The binder covers a sheet of strands, a neighboring helix and several loops on the ribonuclease E inhibitor RraB from Colwellia, whose sequence here may represent a single domain.

Target sequence: MRKITLLTLVLISICGCSTKQINLEPSPFNYLKADQSLIELLIQKGSNAKKVHWVSFMVDCKSQQQVAEIISRAKVVGFDDDYIFYSEKRKLWSSSLSAYMKLNLSEISSFRAKLMPLIPSNSCETVGWGASVEM

The starting design is a 67-residue minibinder: MSDPKIKTLEQFLKRFIEFFKEKGIDDPDDAIWFFQKLKERLKRIKKTGKQFVFAFNYEDEPFTFII

Co-folded model of the target and the binder:
């Protein structure tokens, strides 16, 4: 696997090892390009971008307390949580932080900007976000 | 619409594992991990019949699940 983050590669041919280690170092990931591509894919799959979508940002942490603290702080800035669960194999606690928004880059970026400062980079990471298609 | 032949969460998981294999992700534990992240949405599909596609970014690559 590569550096710790990502579960998946967790993941890809993933290339990966039969076992993987999450890369917890900061990533120079281009969120704007990735977010625009995901919006376009949802529209390609049938979403009407003017409809309200329930958007979920996924977060993984090494400890339950960290996930709980992120959830508590995210609720103050407009998120709801979806679940908390643990994987013994991965040694990770996972949650999703969701909000309702229209499907455009401005709204996705706005919620990301509220969420990312709440996530300690040395022990947690975001996995990504997703939404149901809304026609 | 969801796939009309899927009637249980176990059938969803099996389809999810197959879907991940089609995307080159052969380790079923990865599919199980993401299935757990989506389980509440799958319950909604069973209640409402509403089609959903869940798409997310992973390492600069979007993934899409149609259920």
């Amino acid at each position: 696997m590569r550096k710790i983050t990502l579960l998946t590669l967790v993941l890809i041919s993933i290339c990966g090892c039969s076992t993987k280690q999450i890369n917890l170092e900061p990533s120079p990931f281009n969120y704007l390009k990735a977010d625009q591509s995901l919006i376009e894919l949802l529209i390609q799959k049938g979403s009407n971008a003017k409809k309200v979508h329930w958007v979920s940002f996924m977060v993984d942490c090494k400890s339950q307390q960290q996930v709980a603290e992120i959830i508590s702080r995210a609720k103050v800035v407009g998120f709801d949580d979806d679940y908390i669960f643990y994987s013994e194999k991965r040694k990770l606690w996972s949650s999703s932080l969701s909000a309702y928004m229209k499907l455009n880059l401005s709204e996705i970026s706005s919620f990301r900007a509220k969420l990312m400062p709440l996530i300690p980079s040395n022990s947690c990471e975001t996995v990504g976000w997703g939404a149901s298609v809304e026609m | 619409m969801s796939d009309p032949k899927i009637k249980t969460l176990e059938q969803f998981l099996k389809r999810f594992i197959e879907f991940f294999k089609e995307k080159g992700i052969d380790d079923p534990d990865d599919a199980i991990w993401f299935f757990q992240k989506l389980k509440e949405r799958l319950k909604r599909i069973k209640k409402t019949g509403k089609q959903f596609v869940f798409a997310f970014n992973y390492e600069d690559e979007p993934f899409t699940f149609i259920i």

Nothing here is measured in a lab: every structure and every effect is a computed prediction. Each candidate is built from and compared with the baseline, the best design so far. Mutated residues are always the binder's, and the partners they touch are the target's.

## Candidate 1

Problem: What follows from aspartate 29 to glutamate, tryptophan 33 to phenylalanine and alanine 55 to serine? Asp29 touches Lys89, helical Trp33 lies against Asp60, Phe85, Ser87 and Arg90, and strand residue Ala55 meets Leu38.

Solution: Computed binding goes up, and this becomes the baseline. The old contacts survive, Phe33 adds Leu92, and Ser55 forms a backbone hydrogen bond with Trp129. The binder shifts, perhaps because the smaller ring lets the strands pair more closely.

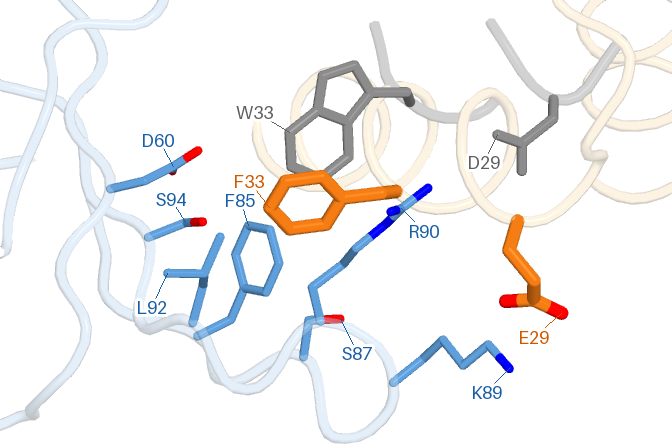
Tryptophan 33 to phenylalanine and aspartate 29 to glutamate near target Phe85, Lys89 and Arg90, with old side chains gray, new ones orange and target residues blue. The close-ups each come from a single predicted structure, whose polar contacts are dashed; only those that persist from model to model count as bonds in the text.

## Candidate 2

Problem: How do aspartate 3 to glutamate, arginine 41 to aspartate and isoleucine 67 to valine fare? Only helical Arg41 has steady partners, hydrogen bonding to Ser56 and pairing with Asp82.

Solution: Predicted affinity is essentially unchanged, so the baseline stays. Asp41 touches Trp54 and hydrogen bonds to Ser56 and Ser96, which may offset repulsion from Asp82.

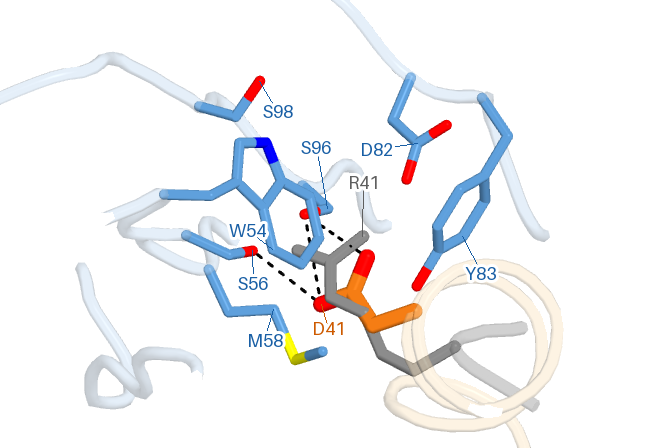
Arginine 41 to aspartate near target Trp54, Ser56, Asp82 and Ser96.

## Candidate 3

Problem: What about lysine 50 to leucine with glutamate 61 to threonine? Loop residue Lys50 touches Ser132 and forms a salt bridge with Glu134, while Glu61 has no steady partner.

Solution: The pair is expected to reduce affinity sharply and is dropped. No reliable bound arrangement emerges. Leucine cannot form the salt bridge, a plausible cost, though Thr61 may contribute.

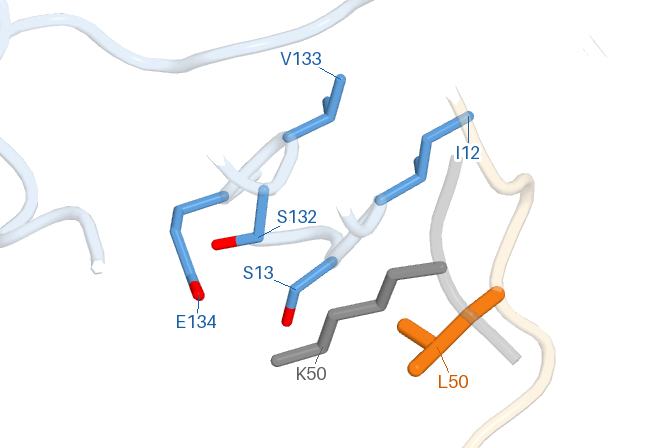
Lysine 50 to leucine near target Ser132 and Glu134.

## Candidate 4

Problem: What comes of leucine 9 to lysine, arginine 15 to phenylalanine and glutamine 51 to asparagine? The first two sit in the first helix without steady target contacts; loop residue Gln51 shares a backbone hydrogen bond with Val133.

Solution: Computed binding falls steeply, and the baseline stands. The model cannot place the binder with confidence. A charge replacing Leu9 might disturb the binder's fold, but the cause is unresolved.

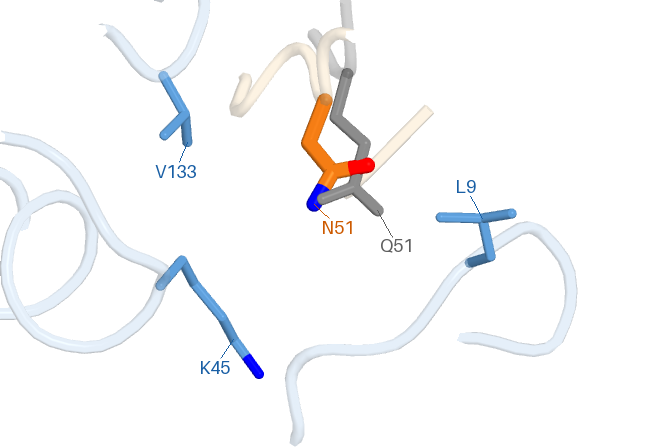
Glutamine 51 to asparagine near target Val133.

## Candidate 5

Problem: What do phenylalanine 12 to leucine, lysine 50 to isoleucine and phenylalanine 54 to leucine do? Phe12 has no steady partner, Lys50 pairs with Glu134, and strand residue Phe54 rests on Met58, Trp129 and Gly130.

Solution: They are expected to reduce affinity and are discarded. Ile50 retains only Ser132, and Leu54 only Met58. Losing both a charge pair and a broad ring probably loosens the interface.

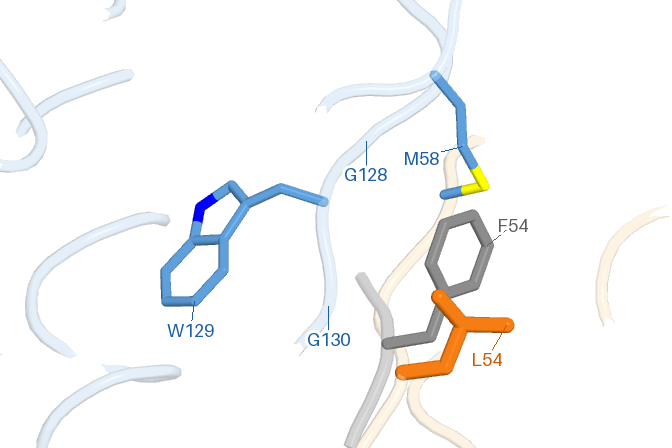
Phenylalanine 54 to leucine near target Met58, Trp129 and Gly130.

## Candidate 6

Problem: How does the design respond to lysine 37 to histidine, glutamine 51 to arginine and glutamate 61 to leucine? Helical Lys37 pairs with Asp60 and contacts Met58, Tyr83, Phe85 and Ser94. Gln51 bonds to Val133, and Glu61 lacks a steady partner.

Solution: Computed binding goes down, so nothing is kept. His37 hydrogen bonds to Asp60 and Tyr83, and Arg51 keeps the backbone bond. The binder shifts and its Phe54 leaves Trp129 and Gly130, a possible cause that cannot be pinned on one mutation.

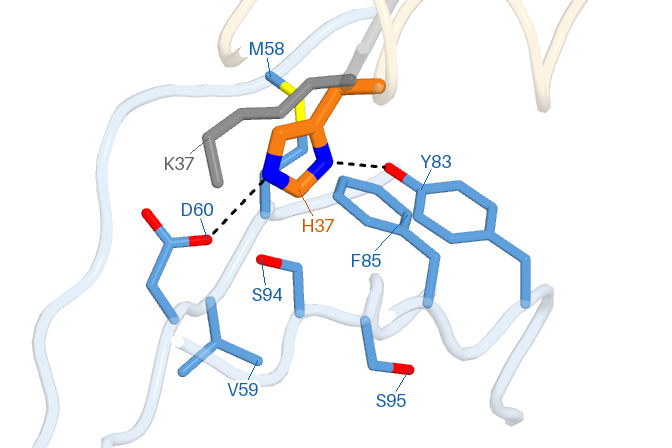
Lysine 37 to histidine near target Met58, Asp60, Tyr83 and Phe85.

## Candidate 7

Problem: What is the effect of leucine 38 to valine and threonine 64 to lysine? Binder Leu38 has no steady partner, while Thr64, on the second strand, touches Leu41.

Solution: These mutations are expected to enhance affinity and join the baseline. Lys64 lies along target Leu38 and Leu41 and hydrogen bonds to Ser37, so its long stem and polar tip seem to suit this helix. Elsewhere, binder Asp27 gains a salt bridge with target Lys89.

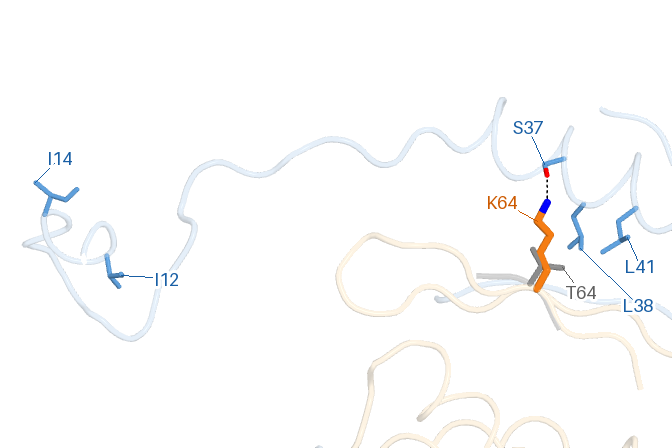
Threonine 64 to lysine near target Ser37, Leu38 and Leu41.

## Candidate 8

Problem: Where do phenylalanine 33 to isoleucine, serine 55 to tyrosine and asparagine 57 to isoleucine lead? Phe33 touches Phe85, Ser87 and Arg90. Ser55 and Asn57 make backbone bonds with Trp129 and Val127 and touch Leu38 and Phe29, respectively.

Solution: Computed binding drops heavily, and the candidate is set aside. No dependable complex is predicted. Tyrosine may crowd the paired strands, and Ile33 lacks a ring to set against target Phe85.

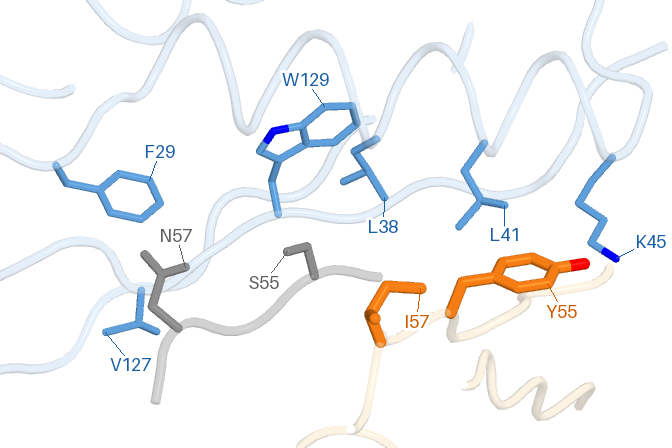
Serine 55 to tyrosine and asparagine 57 to isoleucine, overlaid on the baseline's pose near target Phe29, Leu38, Val127 and Trp129.

## Candidate 9

Problem: What happens with lysine 37 to alanine, arginine 41 to isoleucine and lysine 50 to phenylalanine? The old residues' polar partners include Asp60, Ser56 and Glu134, respectively.

Solution: The set is expected to reduce affinity greatly and is not retained. The binder's placement becomes uncertain, probably because none of the new side chains can supply those polar bonds.

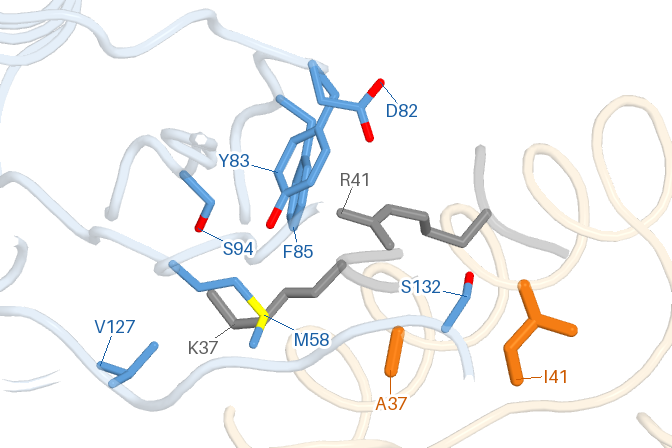
Lysine 37 to alanine and arginine 41 to isoleucine, overlaid on the baseline's pose near target Met58, Asp82 and Phe85.

## Candidate 10

Problem: What results from glutamine 36 to asparagine, phenylalanine 52 to tyrosine and isoleucine 66 to asparagine? Gln36 touches Phe85; on the strands, Phe52 meets Ala131, and Ile66 meets Leu41 and Lys45.

Solution: Computed binding holds about level, and the baseline remains. Asn36 keeps Phe85, Tyr52 adds Gly130 and Ser132, and Asn66 loses its partners. Gains and losses may cancel.

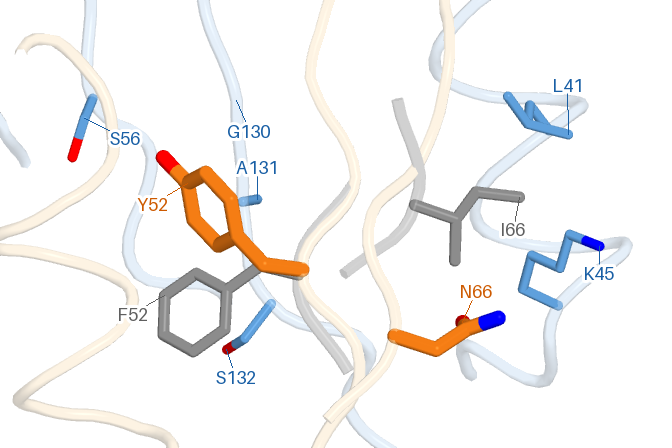
Phenylalanine 52 to tyrosine and isoleucine 66 to asparagine near target Leu41, Lys45 and Ala131.

## Candidate 11

Problem: How do lysine 37 to histidine, glutamate 40 to lysine and arginine 41 to aspartate work together? Along the second helix, Lys37 pairs with Asp60, Glu40 only grazes Asp82 and Tyr83, and Arg41 bonds to Ser56.

Solution: Computed binding rises, giving a new baseline. Lys40 forms a salt bridge with Asp82 and a hydrogen bond with Ser98, while His37 and Asp41 hydrogen bond to Asp60 and Ser56. Those two appeared earlier without a gain, so a positive charge facing the acidic loop is a likely contributor, though untested alone.

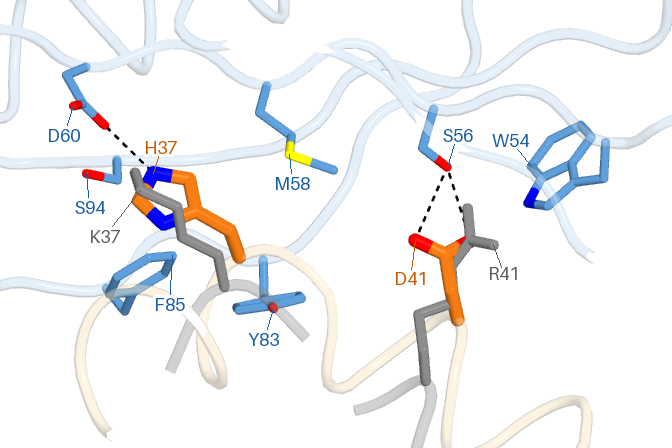
Lysine 37 to histidine and arginine 41 to aspartate near target Ser56, Met58, Asp60 and Phe85.

## Candidate 12

Problem: What about glutamine 36 to arginine and lysine 40 to arginine? Gln36 contacts Tyr83 and Phe85, and Lys40 contacts Asp82, Tyr83 and Ser98.

Solution: Expected affinity hardly moves, and neither is adopted. Arg36 adds a hydrogen bond to the Tyr86 backbone, while Arg40 keeps Ser98 and touches Asp81 but loses the salt bridge. This looks like an even trade.

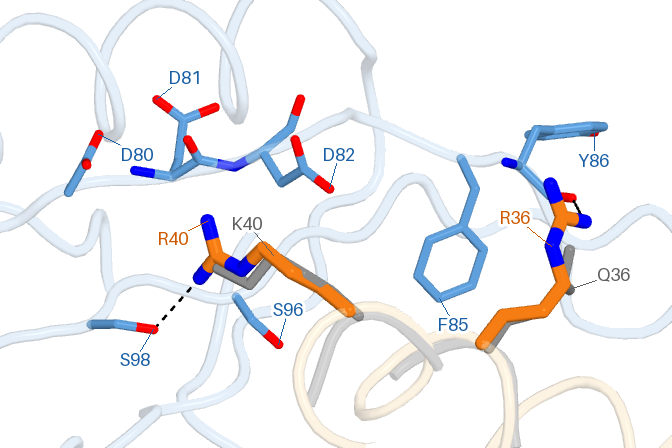
Lysine 40 to arginine and glutamine 36 to arginine near target Asp81, Asp82, Tyr86 and Ser98.

## Candidate 13

Problem: What follows from aspartate 41 to glutamate, glutamine 51 to arginine and glutamate 61 to lysine? Asp41 bonds to Ser56, Gln51 bonds to Val133, and Glu61 brushes Phe29.

Solution: Computed binding declines, leaving the baseline in place. Glu41 gains a hydrogen bond to Trp54 but approaches Asp81, and Arg51 sits near Lys45. Repulsion between like charges may be responsible.

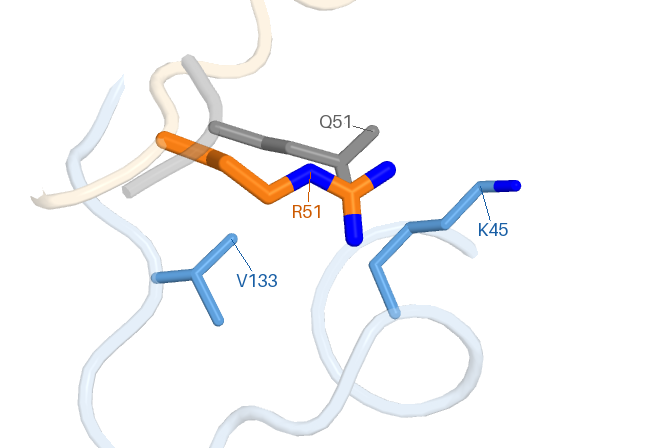
Glutamine 51 to arginine near target Lys45 and Val133.

## Candidate 14

Problem: How do aspartate 27 to glutamate, glutamine 51 to serine and phenylalanine 56 to tyrosine fare? Loop residue Asp27 pairs with Lys89, Gln51 bonds to Val133, and strand residue Phe56 touches Met58.

Solution: They are expected to reduce affinity markedly and are left behind. Glu27 and Ser51 preserve the old bonds, while Tyr56 trades Met58 for Val127 and a hydrogen bond to Asp60. These contacts do not explain so large a loss.

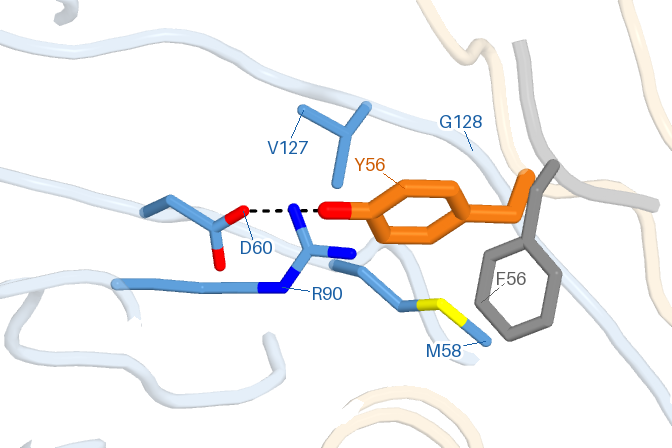
Phenylalanine 56 to tyrosine near target Met58, Asp60 and Val127.

## Candidate 15

Problem: What comes of aspartate 27 to tryptophan, asparagine 57 to methionine and isoleucine 66 to aspartate? Asp27 pairs with Lys89, Asn57 contacts Phe29 and Val127, and Ile66 rests on Leu41 and Lys45.

Solution: Computed binding goes far down, and the baseline holds. Trp27 has no steady partner, Met57 keeps the old contacts, and Asp66 pairs with Lys45 but leaves Leu41. The lost Lys89 bridge could matter, though candidate 14 suffers with it intact.

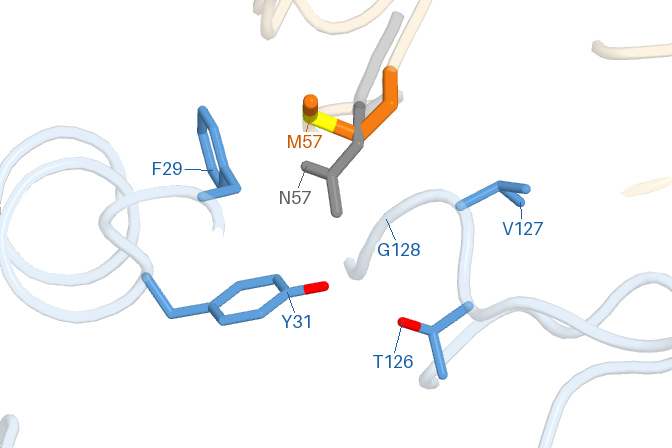
Asparagine 57 to methionine near target Phe29 and Val127.

## Candidate 16

Problem: What do phenylalanine 12 to arginine, asparagine 57 to tryptophan and proline 62 to leucine do? Phe12 has no steady partner, Asn57 contacts Phe29 and Val127, and strand residue Pro62 touches Phe29.

Solution: The combination is expected to enhance affinity and is kept. Trp57 lies against Phe29 and retains the Val127 backbone bond, Leu62 reaches Ala34, and Arg12 makes no steady contact. An aromatic ring and a longer nonpolar neighbor may cover this patch better.

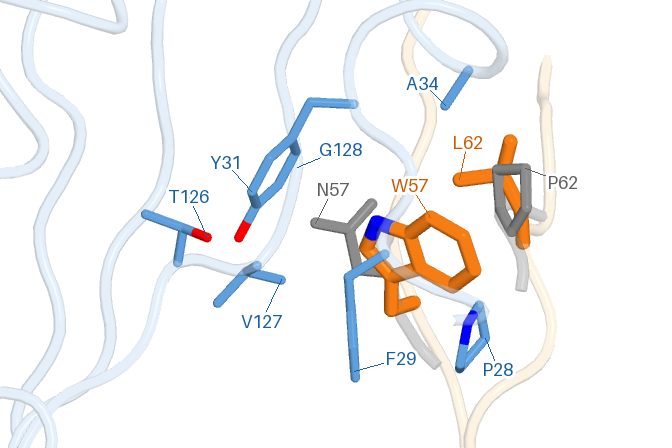
Asparagine 57 to tryptophan and proline 62 to leucine near target Phe29, Ala34 and Val127.

## What the predictions favor

Candidate 16 is the best overall, carrying the mutations of candidates 1, 7, 11 and 16, with computed binding far above the start.

Final sequence: MSDPKIKTLEQRLKRFIEFFKEKGIDDPEDAIFFFQHVKKDLKRIKKTGKQFVFSFWYEDELFKFII

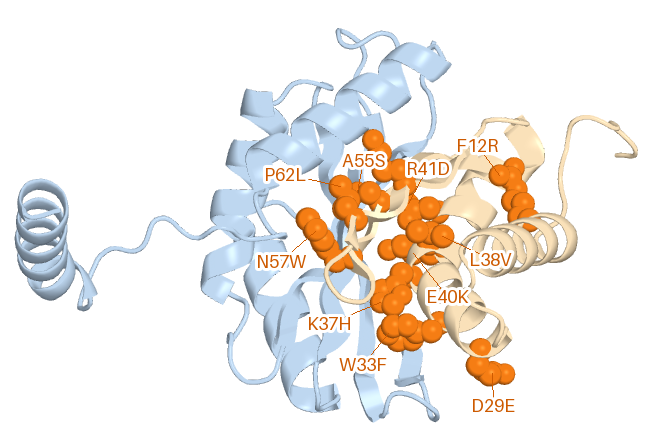
The final complex, with the target pale blue, the binder pale orange and side chains that differ from the start as orange spheres.

The predictions favor a binder strand whose backbone, at positions 51, 53, 55 and 57, pairs with target Val133, Ala131, Trp129 and Val127. Small Ser55 fits beside target Leu38, Trp57 covers target Phe29, and binder Leu62 and Lys64 lie along the target helix.

On the binder's second helix, they favor an aromatic ring at 33 against target Phe85, hydrogen bonding from 37 and 41 to target Asp60 and Ser56, and a positive charge at 40 facing target Asp81 and Asp82. At the edges, binder Asp27 and Asp30 meet target Lys89, Asp30 also meets Arg90, and binder Lys50 meets target Glu134.

They argue against nonpolar replacements for Lys50, bulk at 55 and like charges close together. Every candidate that alters binder Asp27, Gln51 or Glu61 also loses computed binding. Because mutations always come in groups, each of these preferences remains an inference.